Nanobody design against a Halanaerobium FeoA family protein

Target, the FeoA family protein: MQLQKKLSLKNIPENSEAEILYVPEHSLLAPLGLRKGKKIKILSSQAWNGPLVVEIEGRQIALAKDIAKDILVRHEVLTHAAI

Starting nanobody binder, numbered sequentially: QVQLQESGGGLVQAGGSLRLSCAASGNISSIDTMGWYRQAPGKEREFVAGIAGTNTDYADSVKGRFTISRDNAKNTVYLQMNSLKPEDTAVYYCAALSLARGKQYWGQGTQVTVSS

Backbone model:
Amino acid sequence: MQLQKKLSLKNIPENSEAEILYVPEHSLLAPLGLRKGKKIKILSSQAWNGPLVVEIEGRQIALAKDIAKDILVRHEVLTHAAI
Amino acid sequence: QVQLQESGGGLVQAGGSLRLSCAASGNISSIDTMGWYRQAPGKEREFVAGIAGTNTDYADSVKGRFTISRDNAKNTVYLQMNSLKPEDTAVYYCAALSLARGKQYWGQGTQVTVSS
């Protein structure tokens, strides 16, 4: 059985994949595909607290870290870079 | 800045219908999703419906009775409320979310009252 960590999406490293476990009660996120069970890839993360660029369902989305901090994900330790 | 202006609230008998409108103006190019929340007296504000592009989502309590839609040319979202119940009585708020800015914007609210 693979060990997995529950982490804030804000803290997931660049070029990592994760599965969404929890989305806050900002239900306006749901029509965008930010839902429990969806896979998400972090394409870039800026050190100065700028937005994350993520990929979900083949689309690239800029996502403020203030929103990302409240999204919980399962980060798979065996992440493989696809770039 | 984003301004949201609701209209269409009012008093209606149970079983009746109302249509709410919300026009968005200002720096709206970064808005990803728009939708509706409601707050009944003594209760927390709750999600009702949201729309992003053609994708919609509804609270279970309104599915099949309420329909959200958008007129992209007018930057306006609508909430068609059918088969209204006294339990739908609340202040209805338009909301808009910008993912990039991490901000959710709110309208001033419009009262919907459903009498039995």

All structures and binding effects here were computed, not measured.

Trial 1. The binder received Gly50Thr in CDR2, with Leu99Phe and Gly102Asp in CDR3. Both glycines had only grazed the target, while Leu99 packed against target Leu32 and Leu63 and formed a backbone hydrogen bond with Ala64. Basically, these replacements pushed predicted binding far downward. No reliable pose emerged; crowding was plausible, since all three residues grew.

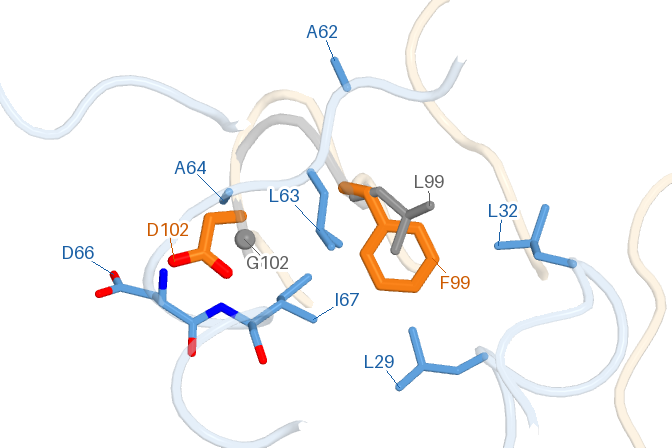
Leu99Phe and Gly102Asp overlaid on the earlier pose near target Leu32, Leu63 and Ala64, with old side chains gray, new ones orange and target residues blue. The close-ups each come from a single predicted structure, whose polar contacts are dashed; some don't hold up in repeat predictions, and the text doesn't count them.

Trial 2. Ser98Asn changed a CDR3 residue that brushed target Ile67. With it, predicted binding came out stronger, and the variant became the current lead. Asn98 remained peripheral, but binder Phe47 gained contact with target Leu28, and binder Ala100 with target Ala62, suggesting an indirect effect on seating.

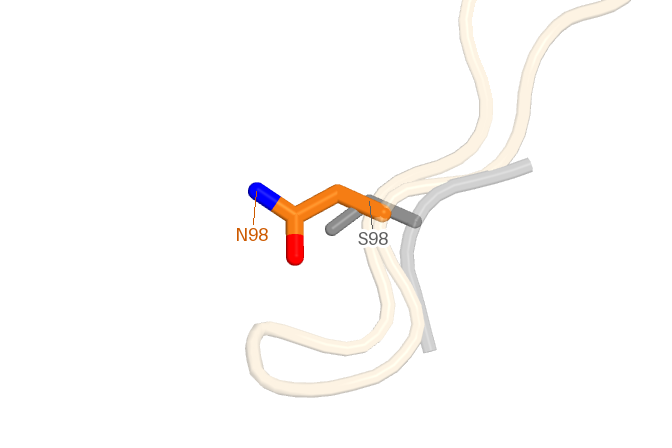
Ser98Asn, with no target residue close enough to draw.

Trial 3. Asp32Arg reversed a CDR1 charge in faint contact with target Leu32. Should the binder carry it, affinity was predicted to hold roughly steady, so the current lead stayed. Arginine only skimmed target Leu32, Gln60 and Ile61, suggesting that charge mattered little here.

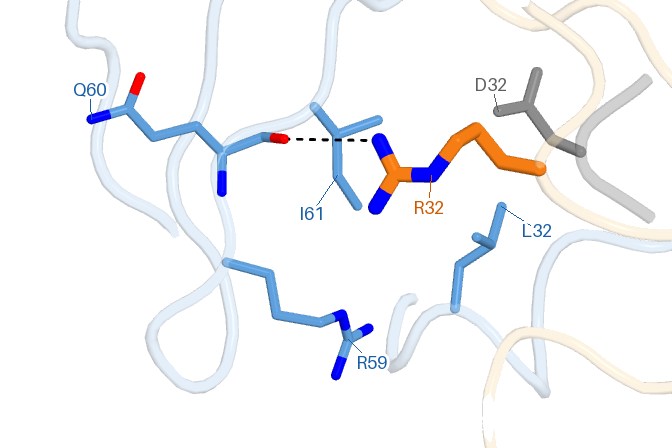
Asp32Arg near target Leu32, Arg59, Gln60 and Ile61.

Trial 4. Gly50Glu accompanied Leu99Met. Binder Gly50 had grazed target Leu28 and Pro31, while Leu99 nestled among target Leu32, Ile61, Leu63 and Ile67. Bottom line on this pair: far poorer predicted binding, and neither was kept. The complex could not be modelled confidently. Position 50 may have lacked room for a side chain, though methionine could also have been responsible.

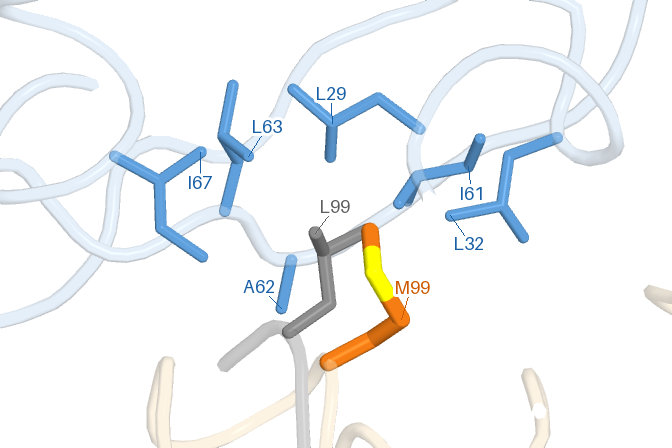
Leu99Met overlaid on the earlier pose near target Leu32, Ile61, Leu63 and Ile67.

Trial 5. Thr33Val in CDR1 was paired with Leu99Ile. Binder Thr33 had touched target Leu28 and Pro31, hydrogen-bonding to the Leu28 backbone; Leu99 occupied the same hydrophobic patch. The modelled complex bound more tightly, making this variant the current lead. Val33 gave up the hydrogen bond but added target Leu32, while Ile99 lost target Leu63 and kept its backbone bond. Nonpolar, beta-branched residues probably suited this surface, though their contributions were not separated.

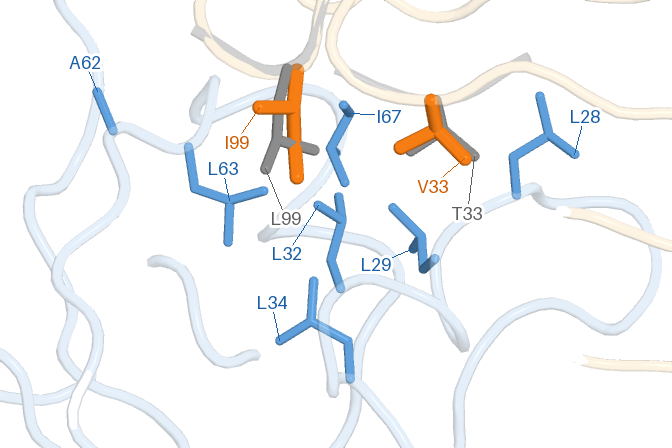
Leu99Ile and Thr33Val near target Leu28, Leu32, Leu63 and Ile67.

Trial 6. Ile51Val in CDR2 and Arg101Tyr in CDR3 altered residues that brushed target Pro31 and Ala64, respectively. When binding was assessed, the variant was predicted to bind about as strongly as the current lead, which stayed. Both contacts remained faint, which probably explained the indifference.

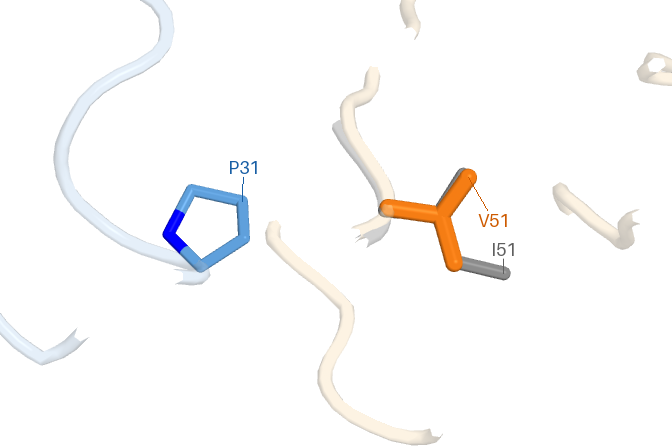
Ile51Val beside target Pro31.

Trial 7. Leu97Phe, Ile99Gly and Arg101Tyr changed CDR3 together. Binder Leu97 had rested on target Leu28, Ile99 on target Leu32, Ile61 and Ile67, and Arg101 lightly on target Ala64. Basically, the trio pushed predicted binding downward and was dropped. Phe97 additionally reached target Leu29, Leu32 and Ile67, and Tyr101 stayed marginal, but Gly99 retained only its backbone bond. Phenylalanine apparently could not compensate for the missing side chain.

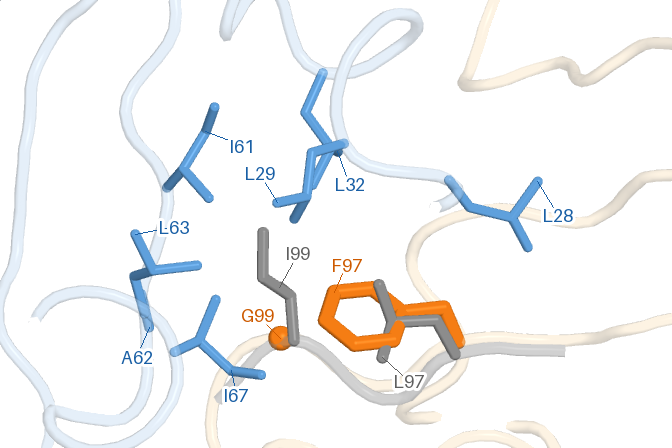
Ile99Gly and Leu97Phe near target Leu28, Leu29, Leu32 and Ile67.

Trial 8. Asp57Glu lengthened a CDR2 residue lying against target Ala30 and Pro31. With it, predicted binding came out weaker than for the current lead, which was retained. Glutamate kept both contacts and added a salt bridge to target Arg35, so the contacts did not explain the loss. Ordering a longer, more flexible side chain may have carried a cost.

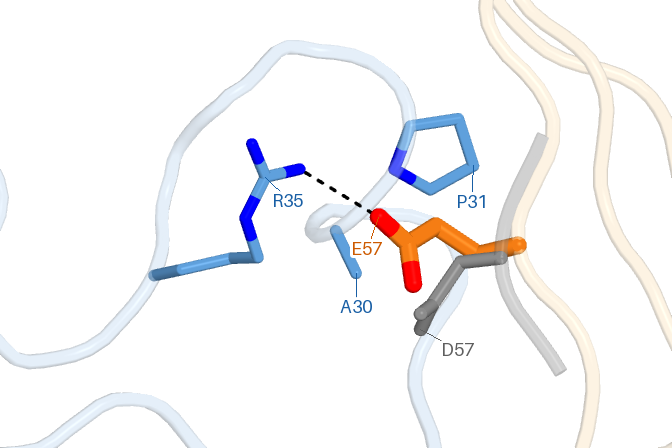
Asp57Glu near target Ala30, Pro31 and Arg35.

Trial 9. Ala52Val in CDR2 accompanied Gly102Asn. Binder Ala52 had packed against target Pro31 and Leu32, while Gly102 grazed target Ala64 and Ile67. Should the binder carry both, affinity was expected to fall, so neither was kept. Val52 preserved its contacts, and Asn102 hydrogen-bonded to target Asp66 and packed on Ile67. However, binder Ile99 traded target Ile67 for Ala62, perhaps reflecting an unfavorable loop shift.

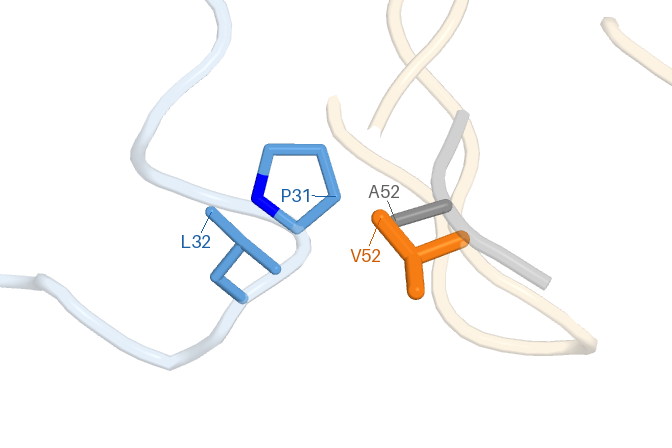
Ala52Val beside target Pro31 and Leu32.

Trial 10. Ala52Ser came with Ala96Leu and Ala100Leu in CDR3. Binder Ala52 had contacted target Pro31 and Leu32, Ala96 had brushed target Leu28, and Ala100 lay against target Ala62. Bottom line on the three: improved predicted binding, giving a new current lead. Ser52 kept only Pro31, Leu96 remained peripheral, and Leu100 moved to target Pro51. Binder Leu97 also gained target Ile67, so CDR3 may have settled better, though no single replacement could be credited.

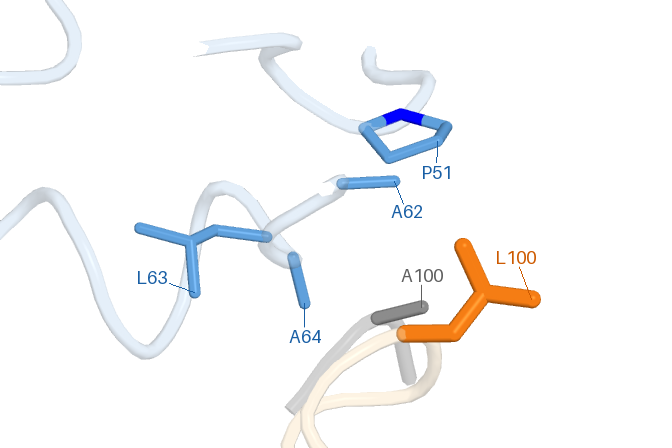
Ala100Leu near target Pro51, Ala62, Leu63 and Ala64.

Trial 11. Val33Ser, Ser52Arg and Leu100Ser were combined. Binder Val33 had covered target Leu28, Pro31 and Leu32, with Ser52 on target Pro31 and Leu100 on target Pro51. The complex was predicted to bind far less tightly than the current lead, which stayed. No dependable pose was found. Losing valine's nonpolar surface or forcing a bulky charge against Pro31 could have disrupted the fit.

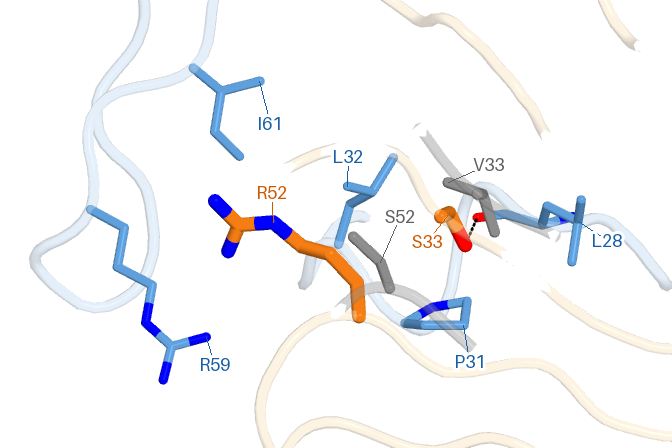
Val33Ser and Ser52Arg near target Leu28, Pro31 and Leu32.

Trial 12. Ile99Val was paired with Leu100Ser. Binder Ile99 had packed against target Leu32 and Ile67, and Leu100 against target Pro51. On assessment, the variant was predicted to bind more strongly and became the current lead. Val99 contacted target Leu32 and Leu63, keeping the Ala64 backbone bond; Ser100 lay on target Ala62; and binder Ile31 in CDR1 gained target Leu32 and Ile61. Smaller residues may have allowed a closer approach. Leu100Ser was thus unlikely to explain trial 11 alone.

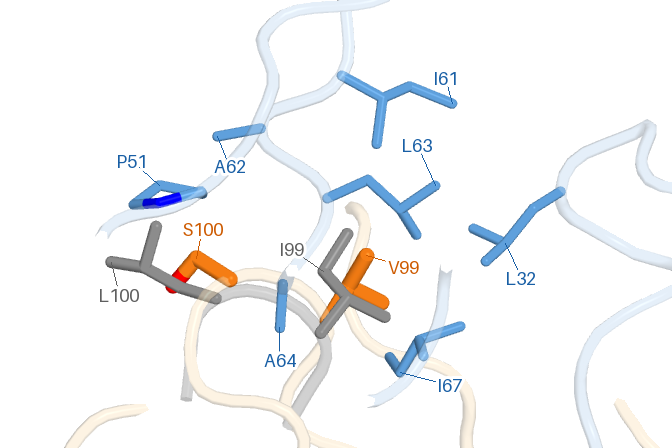
Ile99Val and Leu100Ser near target Leu32, Pro51, Ala62 and Leu63.

Trial 13. Ala95Trp and Val99Lys altered CDR3, where Ala95 had grazed target Leu28 and Val99 sat against target Leu32 and Leu63. Basically, they pushed predicted binding sharply downward and were discarded. The variant had no convincing pose. Burying lysine's charge among leucines or accommodating tryptophan's bulk was probably costly.

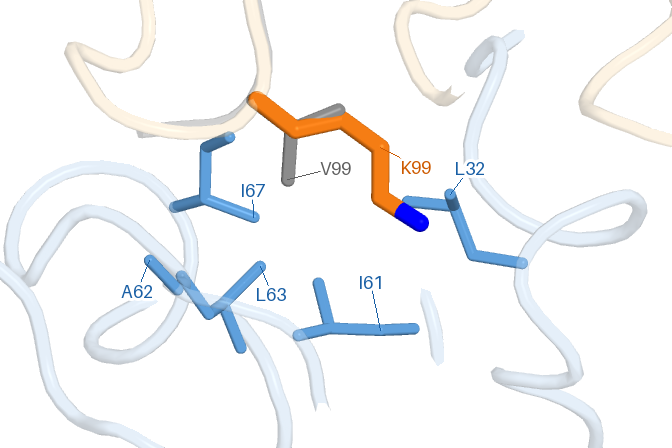
Val99Lys overlaid on the earlier pose near target Leu32, Ile61, Leu63 and Ile67.

Trial 14. Val99Leu alone restored the starting residue where valine had contacted target Leu32, Leu63 and Ala64. With it, predicted binding came out far weaker, and valine stayed. Leucine kept Leu32 and the Ala64 bond but lost Leu63. Binder Ile31 also lost target Leu32, and binder Phe47 its backbone hydrogen bond to target His26. The longer side chain probably disturbed the closer fit this design had acquired.

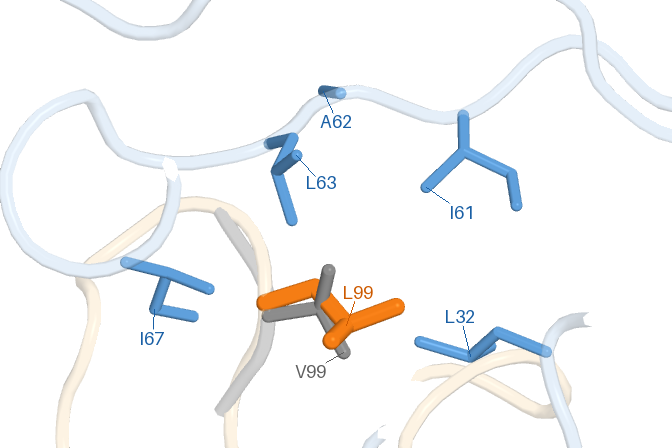
Val99Leu near target Leu32, Ile61, Leu63 and Ile67.

Trial 15. Asp57Phe replaced an aspartate that touched target Ala30 and Pro31 and by now formed a salt bridge with Arg35. Should the binder carry it, affinity was predicted to fall, so aspartate stayed. Phenylalanine packed against all three but lost the charge pairing. Binder Tyr37 gained a hydrogen bond to target Leu28, while binder Phe47 lost target His26. Together with trial 8, this suggested a preference for a short acidic residue.

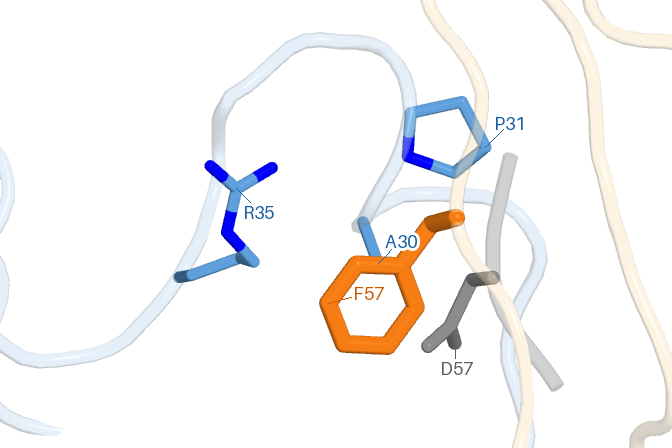
Asp57Phe near target Ala30, Pro31 and Arg35.

Trial 16. Ile31Phe, Asn55Ala in CDR2 and Val99Leu were combined. Binder Ile31 had packed against target Leu32 and Ile61, Asn55 had hydrogen-bonded to the target's Pro31 backbone, and Val99 touched target Leu32 and Leu63. Bottom line on this set: far poorer predicted binding, leaving the current lead unchanged. Phe31 made no stable contact, Ala55 lost the hydrogen bond, and Leu99 again lost Leu63. Because Val99Leu alone had a large predicted cost, the others' effects remained uncertain.

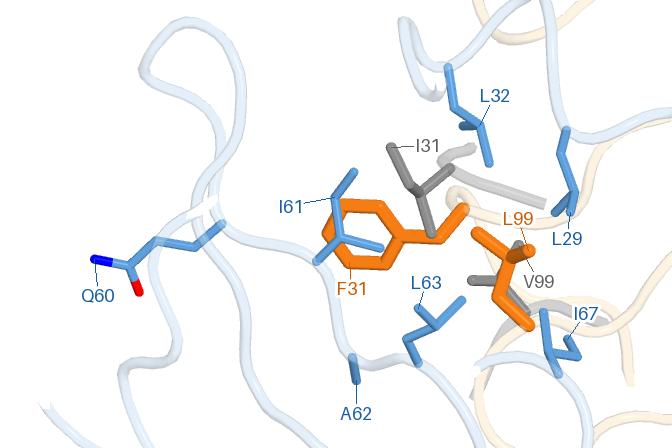
Val99Leu and Ile31Phe near target Leu32, Ile61 and Leu63.

The best design came from trial 12 and carried Thr33Val, Ala52Ser, Ala96Leu, Ser98Asn, Leu99Val and Ala100Ser. It was predicted to bind far better than the start, with a confidently modelled interface.

Final binder: QVQLQESGGGLVQAGGSLRLSCAASGNISSIDVMGWYRQAPGKEREFVAGISGTNTDYADSVKGRFTISRDNAKNTVYLQMNSLKPEDTAVYYCALLNVSRGKQYWGQGTQVTVSS

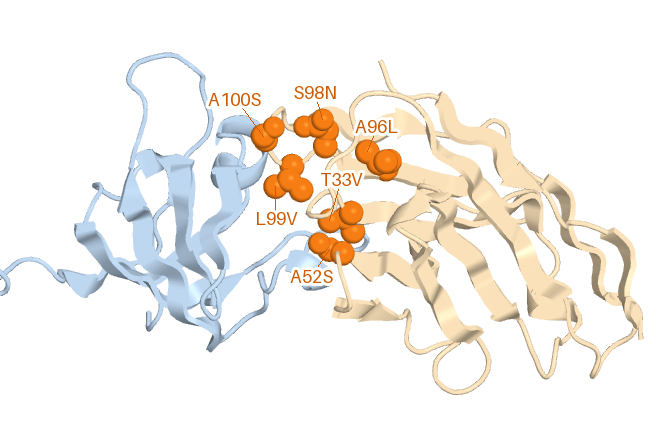
The final complex, with the target pale blue, the binder pale orange and side chains differing from the start as orange spheres.

Overall, the predictions favored compact nonpolar residues against the target's Leu28, Pro31, Leu32, Ile61, Leu63 and Ile67, supplied by binder Ile31, Val33, Leu97 and especially Val99, whose backbone also paired with target Ala64. Binder framework residues Tyr37 and Phe47 covered target His26 and Leu28. Around this core, the favored design placed small serines at 52 and 100, Asn55 against the target's Pro31 backbone, and Asp57 beside target Arg35.

The predictions argued against leucine at binder position 99 in this design, and against glutamate or phenylalanine at 57. Less certainly, since these changes came in combinations, they disfavored glycine, lysine or other large residues at 99, serine at 33, and added bulk at 50, 95 or 102 or arginine at 52.